Side-chain swaps in a minibinder against a folate pathway kinase

The target is 2-amino-4-hydroxy-6-hydroxymethyldihydropteridine pyrophosphokinase from Nitrobacteraceae: MASVLIALGGNIGDVRDTFRRAISNICGMTQAALIARSSDYATAPVGGVPQDDYVNAVIEIETELDPHALLFTLHRIEQKFGRNRVAETRWGPRGLDLDMIAYDDVVIAKPELTLPHPRATERAFVLVPLAEIAPDREIAGMTVADWLKQVRTNDIRKLPGLN

The starting binder has 68 residues: SRRRRRGMSDAEYRERVADLIEQIEFLIEVLEEIENSPDPNSPESRSMFARFLALLISKARELIELLQ

Folding the sequences together gives this model.
Amino acid sequence: MASVLIALGGNIGDVRDTFRRAISNICGMTQAALIARSSDYATAPVGGVPQDDYVNAVIEIETELDPHALLFTLHRIEQKFGRNRVAETRWGPRGLDLDMIAYDDVVIAKPELTLPHPRATERAFVLVPLAEIAPDREIAGMTVADWLKQVRTNDIRKLPGLN
Amino acid sequence: SRRRRRGMSDAEYRERVADLIEQIEFLIEVLEEIENSPDPNSPESRSMFARFLALLISKARELIELLQ
Repeated sequence: MASVLIALGGNIGDVRDTFRRAISNICGMTQAALIARSSDYATAPVGGVPQDDYVNAVIEIETELDPHALLFTLHRIEQKFGRNRVAETRWGPRGLDLDMIAYDDVVIAKPELTLPHPRATERAFVLVPLAEIAPDREIAGMTVADWLKQVRTNDIRKLPGLN
Repeated sequence: SRRRRRGMSDAEYRERVADLIEQIEFLIEVLEEIENSPDPNSPESRSMFARFLALLISKARELIELLQ
């Protein structure tokens, strides 16, 4: 069994319901136990262009899938919830983004899969929810809590639980 | 049809059934995609197909149990 940290993101439609369904599919499709699920967090849009807030969450799962099989599965789930099946090709819908942050302490440096995720430690919208569930987890040589001290978080707010 | 005896509300039961159906439909799509891939007989494709097929069977059994 491997411990895996996965980031969820989205800003189209009912994102919180999408996250609930996506997490159910992740666990069901990877035969994973859900170990922890962060709150949902909203990030205000940057710049002058009006758009919905981004919503982010992080989960920890335990799975027997290897990193590449897990990546394949996450990509399929991402497509299921993020695909625009309509002929309208404005810009690709971003109903769901799934990123593997870490898979145990495994290091992979390939174009299709880089672990730990190369930008997770620079992103407050990943670090804030991740610190809620795993502040002492080491990623790329420092704890999540220590990485969090190095980013600005003033545009991120915790959403209330859905229950 | 009967609900399971674990004290599940009607709403919880319906949501669990809906989630299982969604997962089963998704598994069927994944199996079809592997079969139609450029290299469906590679050891990797065969291993993934077997894994997802076993999971589909398990989910189908779980659904049947819920509907009893």

The site spans two target helices and nearby loops. Target M29, F72 and I77 offer nonpolar surface, bordered by charged residues such as D66, R76 and K80, and the binder meets it with its second and third helices. All structures and binding changes here come from computer prediction, and none is measured. Each variant is built on the running best, initially the starting binder, and compared with it.

What does E29D do, shortening a binder glutamate that has no steady contact with the target? Predicted affinity stays about level, and the swap is not kept. The aspartate makes no steady contact either, so there is apparently little to gain or lose.

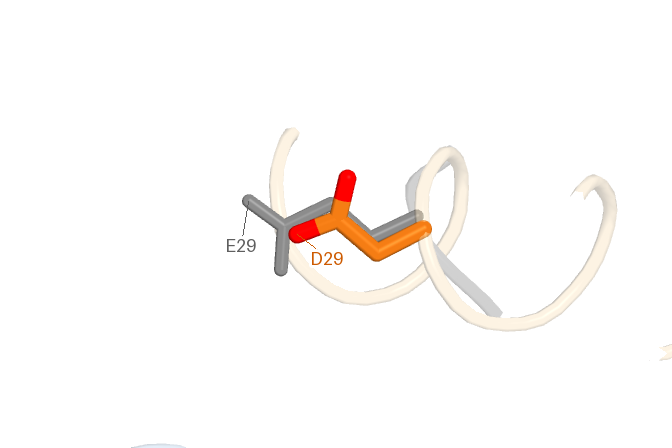
E29D, with no target residue near enough to draw; close-ups show old side chains in gray, new ones in orange and target residues in blue. Here and below, any dashes link polar atoms that lie close in one sampled model; the discussion ignores those that don't recur across predictions.

What about F26Y/K59Q? Binder F26 lies against target M29, R76, I77 and K80, while binder K59 touches target G28. Predicted affinity falls. The variant has no reliable placement on the target, and this pair alone cannot tell us which swap is responsible.

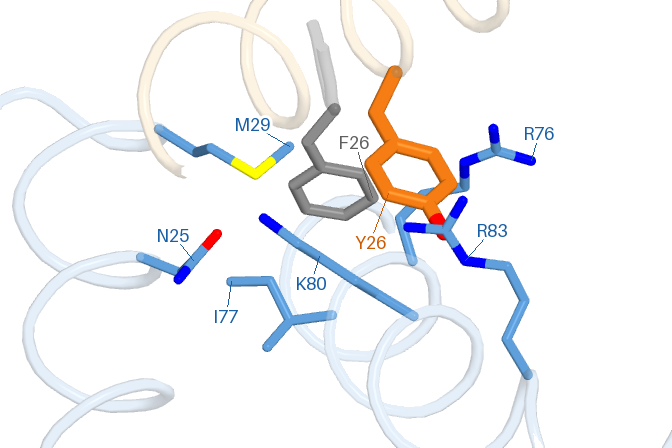
F26Y with target M29, R76, I77 and K80.

Can serine stand in for glutamate in E22S? Binder E22 forms a salt bridge with target R21, hydrogen bonds to N25 and rests against K80. Predicted affinity falls, and the binding position becomes uncertain. Serine is short and neutral, so it probably cannot replace an acid among these basic neighbors.

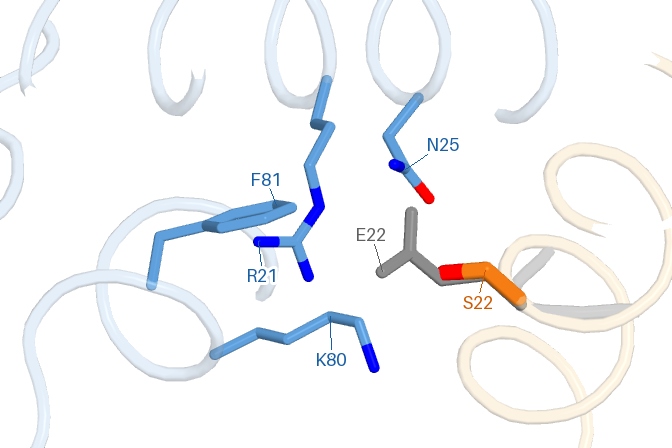
E22S laid onto the earlier design's pose, with target R21, N25 and K80.

How does F52Y fare, adding a hydroxyl to the binder ring that sits against target M29 and F72? It lowers predicted affinity and leaves no trustworthy model of the complex. A buried hydroxyl needs a hydrogen-bonding partner, which these nonpolar neighbors are unlikely to supply.

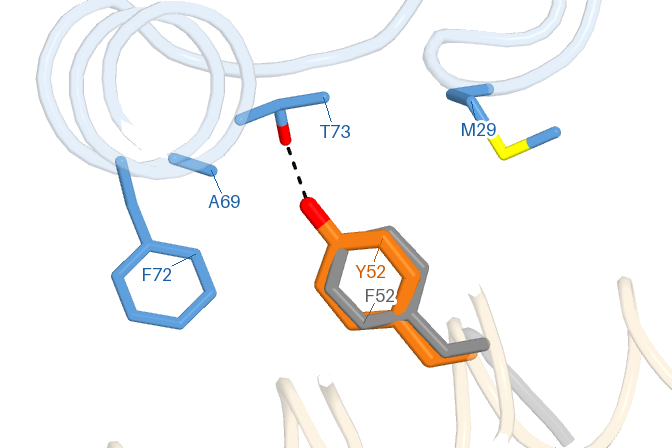
F52Y with target M29, A69, F72 and T73.

What if that swap comes as part of E22Q/V30A/F52Y? Binder E22 pairs with target R21, V30 touches target F72 and R76, and F52 meets target M29 and F72. Predicted affinity falls, with the docking left in doubt. Since F52Y does this alone, we learn little about its companions.

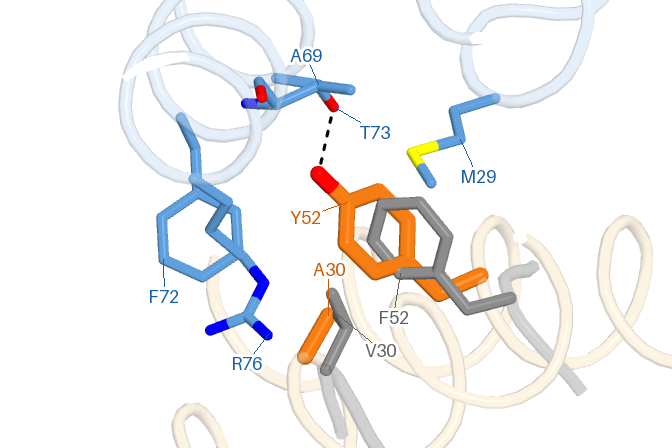
F52Y and V30A with target M29, F72 and R76.

What happens with F26Y by itself, at the binder ring lying against target M29, R76, I77 and K80? Down goes predicted affinity, and no dependable pose emerges. The added hydroxyl may be crowded or left without a partner. This swap could account for the F26Y/K59Q result, so K59Q remains unjudged.

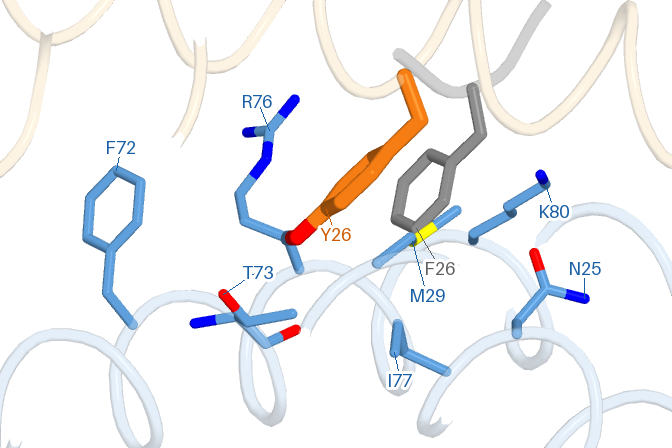
F26Y with target M29, F72, R76, I77 and K80.

How does the same spot respond to the larger ring of F26W? Predicted affinity falls, again without a settled binding position. Tyrosine and tryptophan both add bulk and a polar group, suggesting a space better matched to phenylalanine.

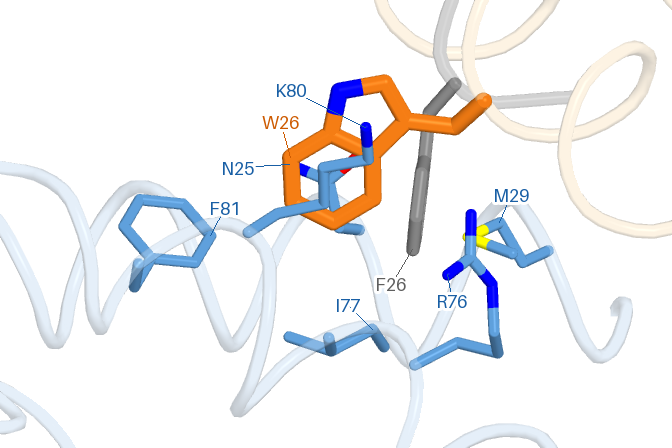
F26W with target M29, R76, I77, K80 and F81.

What comes of V30A/K59P, where binder V30 touches target F72 and R76 and binder K59 touches target G28? Predicted affinity rises, and this variant becomes the running best. A30 keeps the valine's partners, P59 only grazes target Q31, and the binder shifts. Binder E15 and D19 lose their salt bridges to target R20, and E22 trades target R21 for K80. Binder E29 now pairs with target R76, and F26 reaches target T73. A smaller residue at 30 may let the helix settle differently, but neither swap is tested alone.

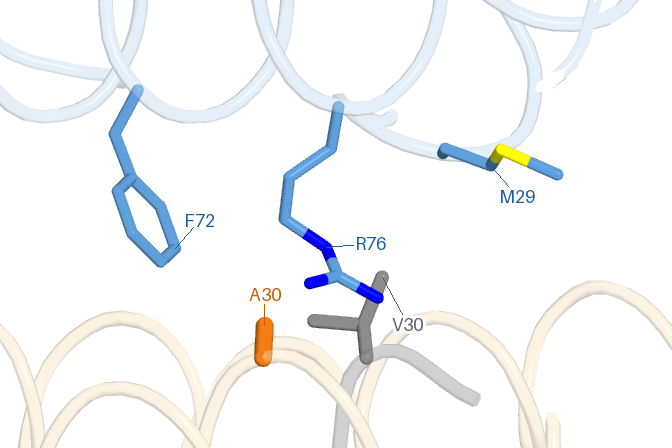
V30A with target M29, F72 and R76.

Suppose we make E22I/L55I? Binder E22 now touches target M29 and pairs with K80, while binder L55 contacts target Q31 and shares a backbone hydrogen bond with it. Predicted affinity falls sharply, and the binder cannot be placed with confidence. Losing the acid is a plausible cause, as with E22S, though isoleucine's branch near the backbone might also fit poorly at 55.

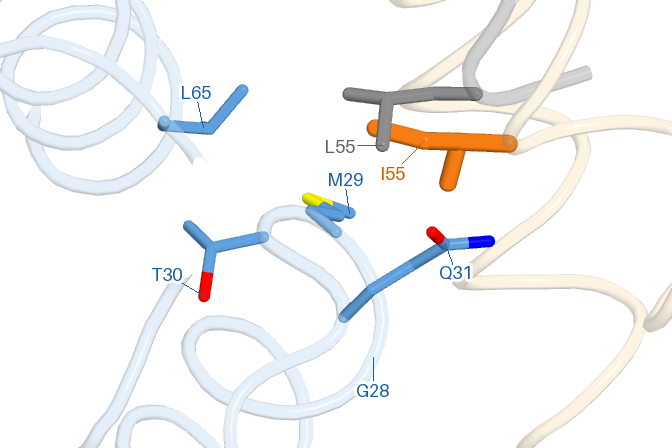
L55I with target M29, T30, Q31 and L65.

Where does M48I/R51Q/P59H take us? Binder M48 lies against target H68 and F72, R51 touches target L65 and forms a salt bridge with D66, and P59 brushes target Q31. Predicted affinity rises substantially, and all three swaps are carried forward. I48 sits against target H68 and A69. Q51 hydrogen bonds to target D66, including its backbone, and H59 bonds to the backbone of target G28 while touching M29 and Q31. Binder L55 loses its hydrogen bond but gains target T30 and L65. Well-placed hydrogen bonds may outweigh the lost salt bridge, although the credit belongs to the set.

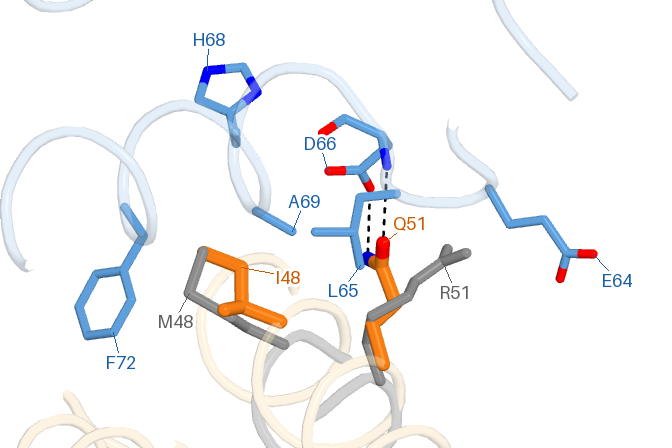
R51Q and M48I with target L65, D66, H68, A69 and F72.

What should we expect from S47P/I48T? Binder S47 just reaches target D66, and I48 rests on target H68 and A69. There is a large fall in predicted affinity. P47 still skims target D66 and T48 meets A69 and F72, but binder A30 loses target R76 and L55 loses target L65. Proline may strain the helix, or threonine may offer too little nonpolar surface.

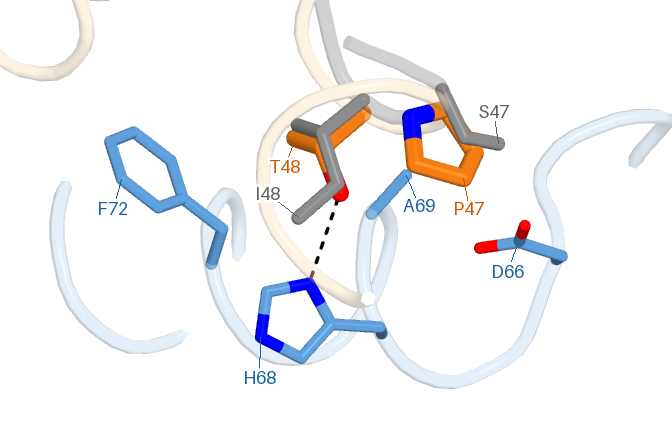
I48T and S47P with target D66, H68, A69 and F72.

How does E29D behave now that binder E29 forms a salt bridge with target R76? Predicted affinity hardly moves, and the glutamate stays. The shorter aspartate only just reaches target R76, so this bridge probably contributes little.

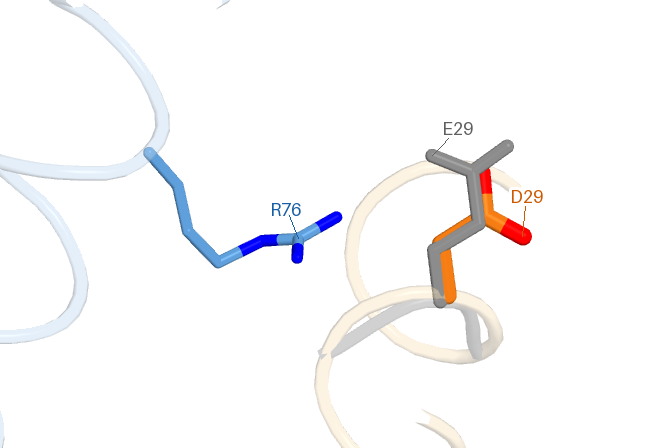
E29D with target R76.

And Q23M/F26A/I48N? Binder Q23 touches target G28 and M29, F26 lies against target M29, T73, R76 and I77, and I48 meets target H68 and A69. Predicted affinity falls steeply. The binder moves, putting M23 against target M29 and R76, A26 against F72 and R76, and N48 against H68 alone. Binder E15 and D19 take over target K80 from E22. Removing the ring at 26 and making 48 polar probably both erode the nonpolar core, but their effects cannot be separated.

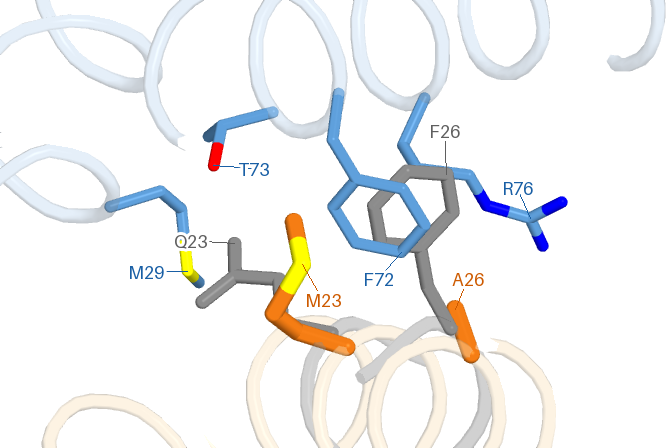
F26A and Q23M with target M29, F72, T73 and R76, the old binder laid onto the new pose.

What does I34E do to the binder isoleucine that touches target F72? On its own, it brings a large fall in predicted affinity. The glutamate has no steady target contact. The likely cost is uncovering the target's ring and putting a charge beside a nonpolar patch.

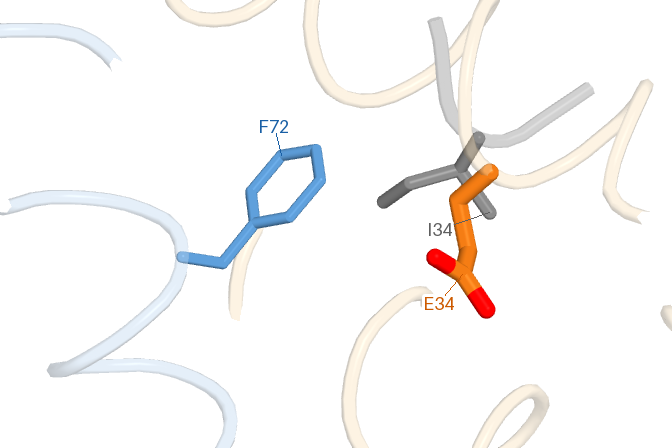
I34E with target F72.

How about Q23Y, at the binder glutamine resting on target G28 and M29? Predicted affinity rises, making this the running best. Y23 has the same partners, and its flat ring may cover them better, particularly as glycine has no side chain in the way. Elsewhere, binder S47 gains a hydrogen bond to target D66, E22 touches target M29, and F52 reaches target A69.

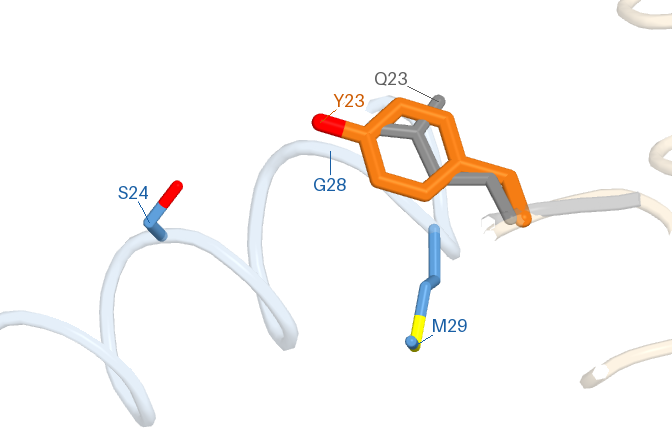
Q23Y with target S24, G28 and M29.

Does anything follow from E65D, at a binder position with no steady target contact? Predicted affinity is essentially unchanged, so the running best stands. D65 also stays clear of the target and keeps the same charge, which probably explains the indifference.

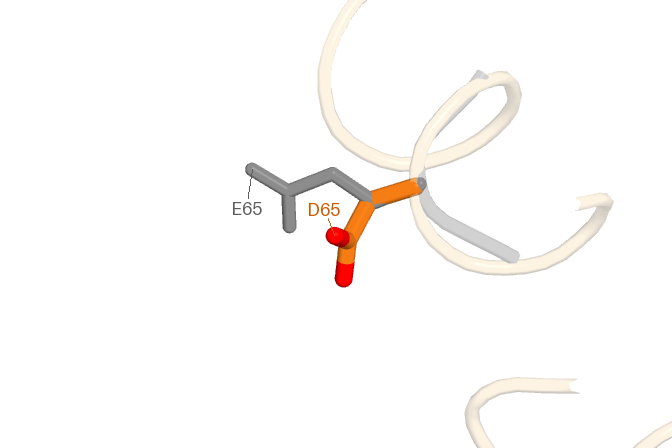
E65D, with no target residue close enough to be drawn.

What of E22D, shortening the binder acid that touches target M29 and pairs with K80? Predicted affinity holds steady, and the swap is not adopted. D22 gives up target M29 but keeps the salt bridge. Alongside the neutral replacements, this suggests that charge matters more than length here.

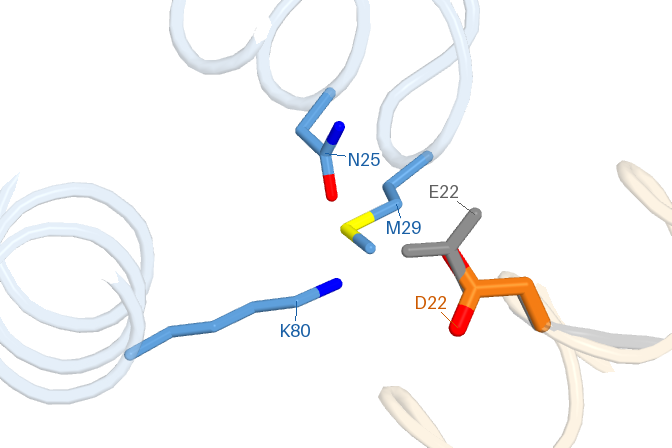
E22D with target N25, M29 and K80.

The best design overall carries Q23Y/V30A/M48I/R51Q/K59H. Its interface is confidently modelled, and its predicted affinity is far above that of the start: SRRRRRGMSDAEYRERVADLIEYIEFLIEALEEIENSPDPNSPESRSIFAQFLALLISHARELIELLQ

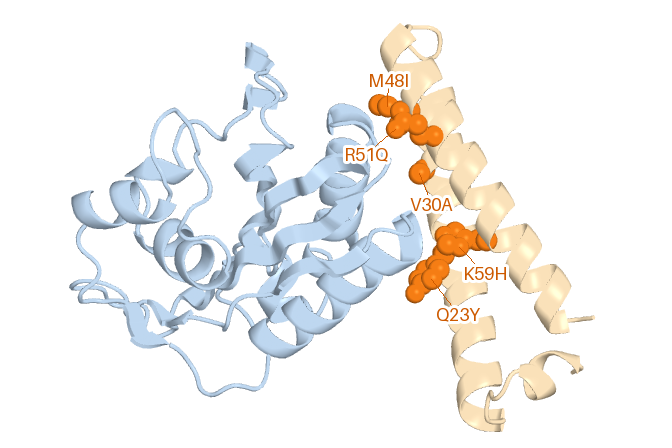
The final complex, with the target in pale blue, the binder in pale orange and side chains that differ from the start as orange spheres.

So what does this target want? The predictions favor a closely fitted nonpolar core: phenylalanine at binder 26 against target M29 and I77, phenylalanine at 52 and isoleucine at 34 against target F72, and tyrosine at 23 over target G28 and M29. Around it, they favor an acid at binder 22 facing target K80. Alanine at 30, isoleucine at 48, and hydrogen-bonding glutamine at 51 and histidine at 59 are supported as members of combinations, while either acid serves at 29 and 65.

The predictions argue against larger or more polar rings at binder 26, tyrosine at 52, glutamate at 34 and serine at 22. Less certainly, because these swaps came with others, they also disfavor alanine at 26, proline at 47, polar residues at 48 and isoleucine at 22 or 55.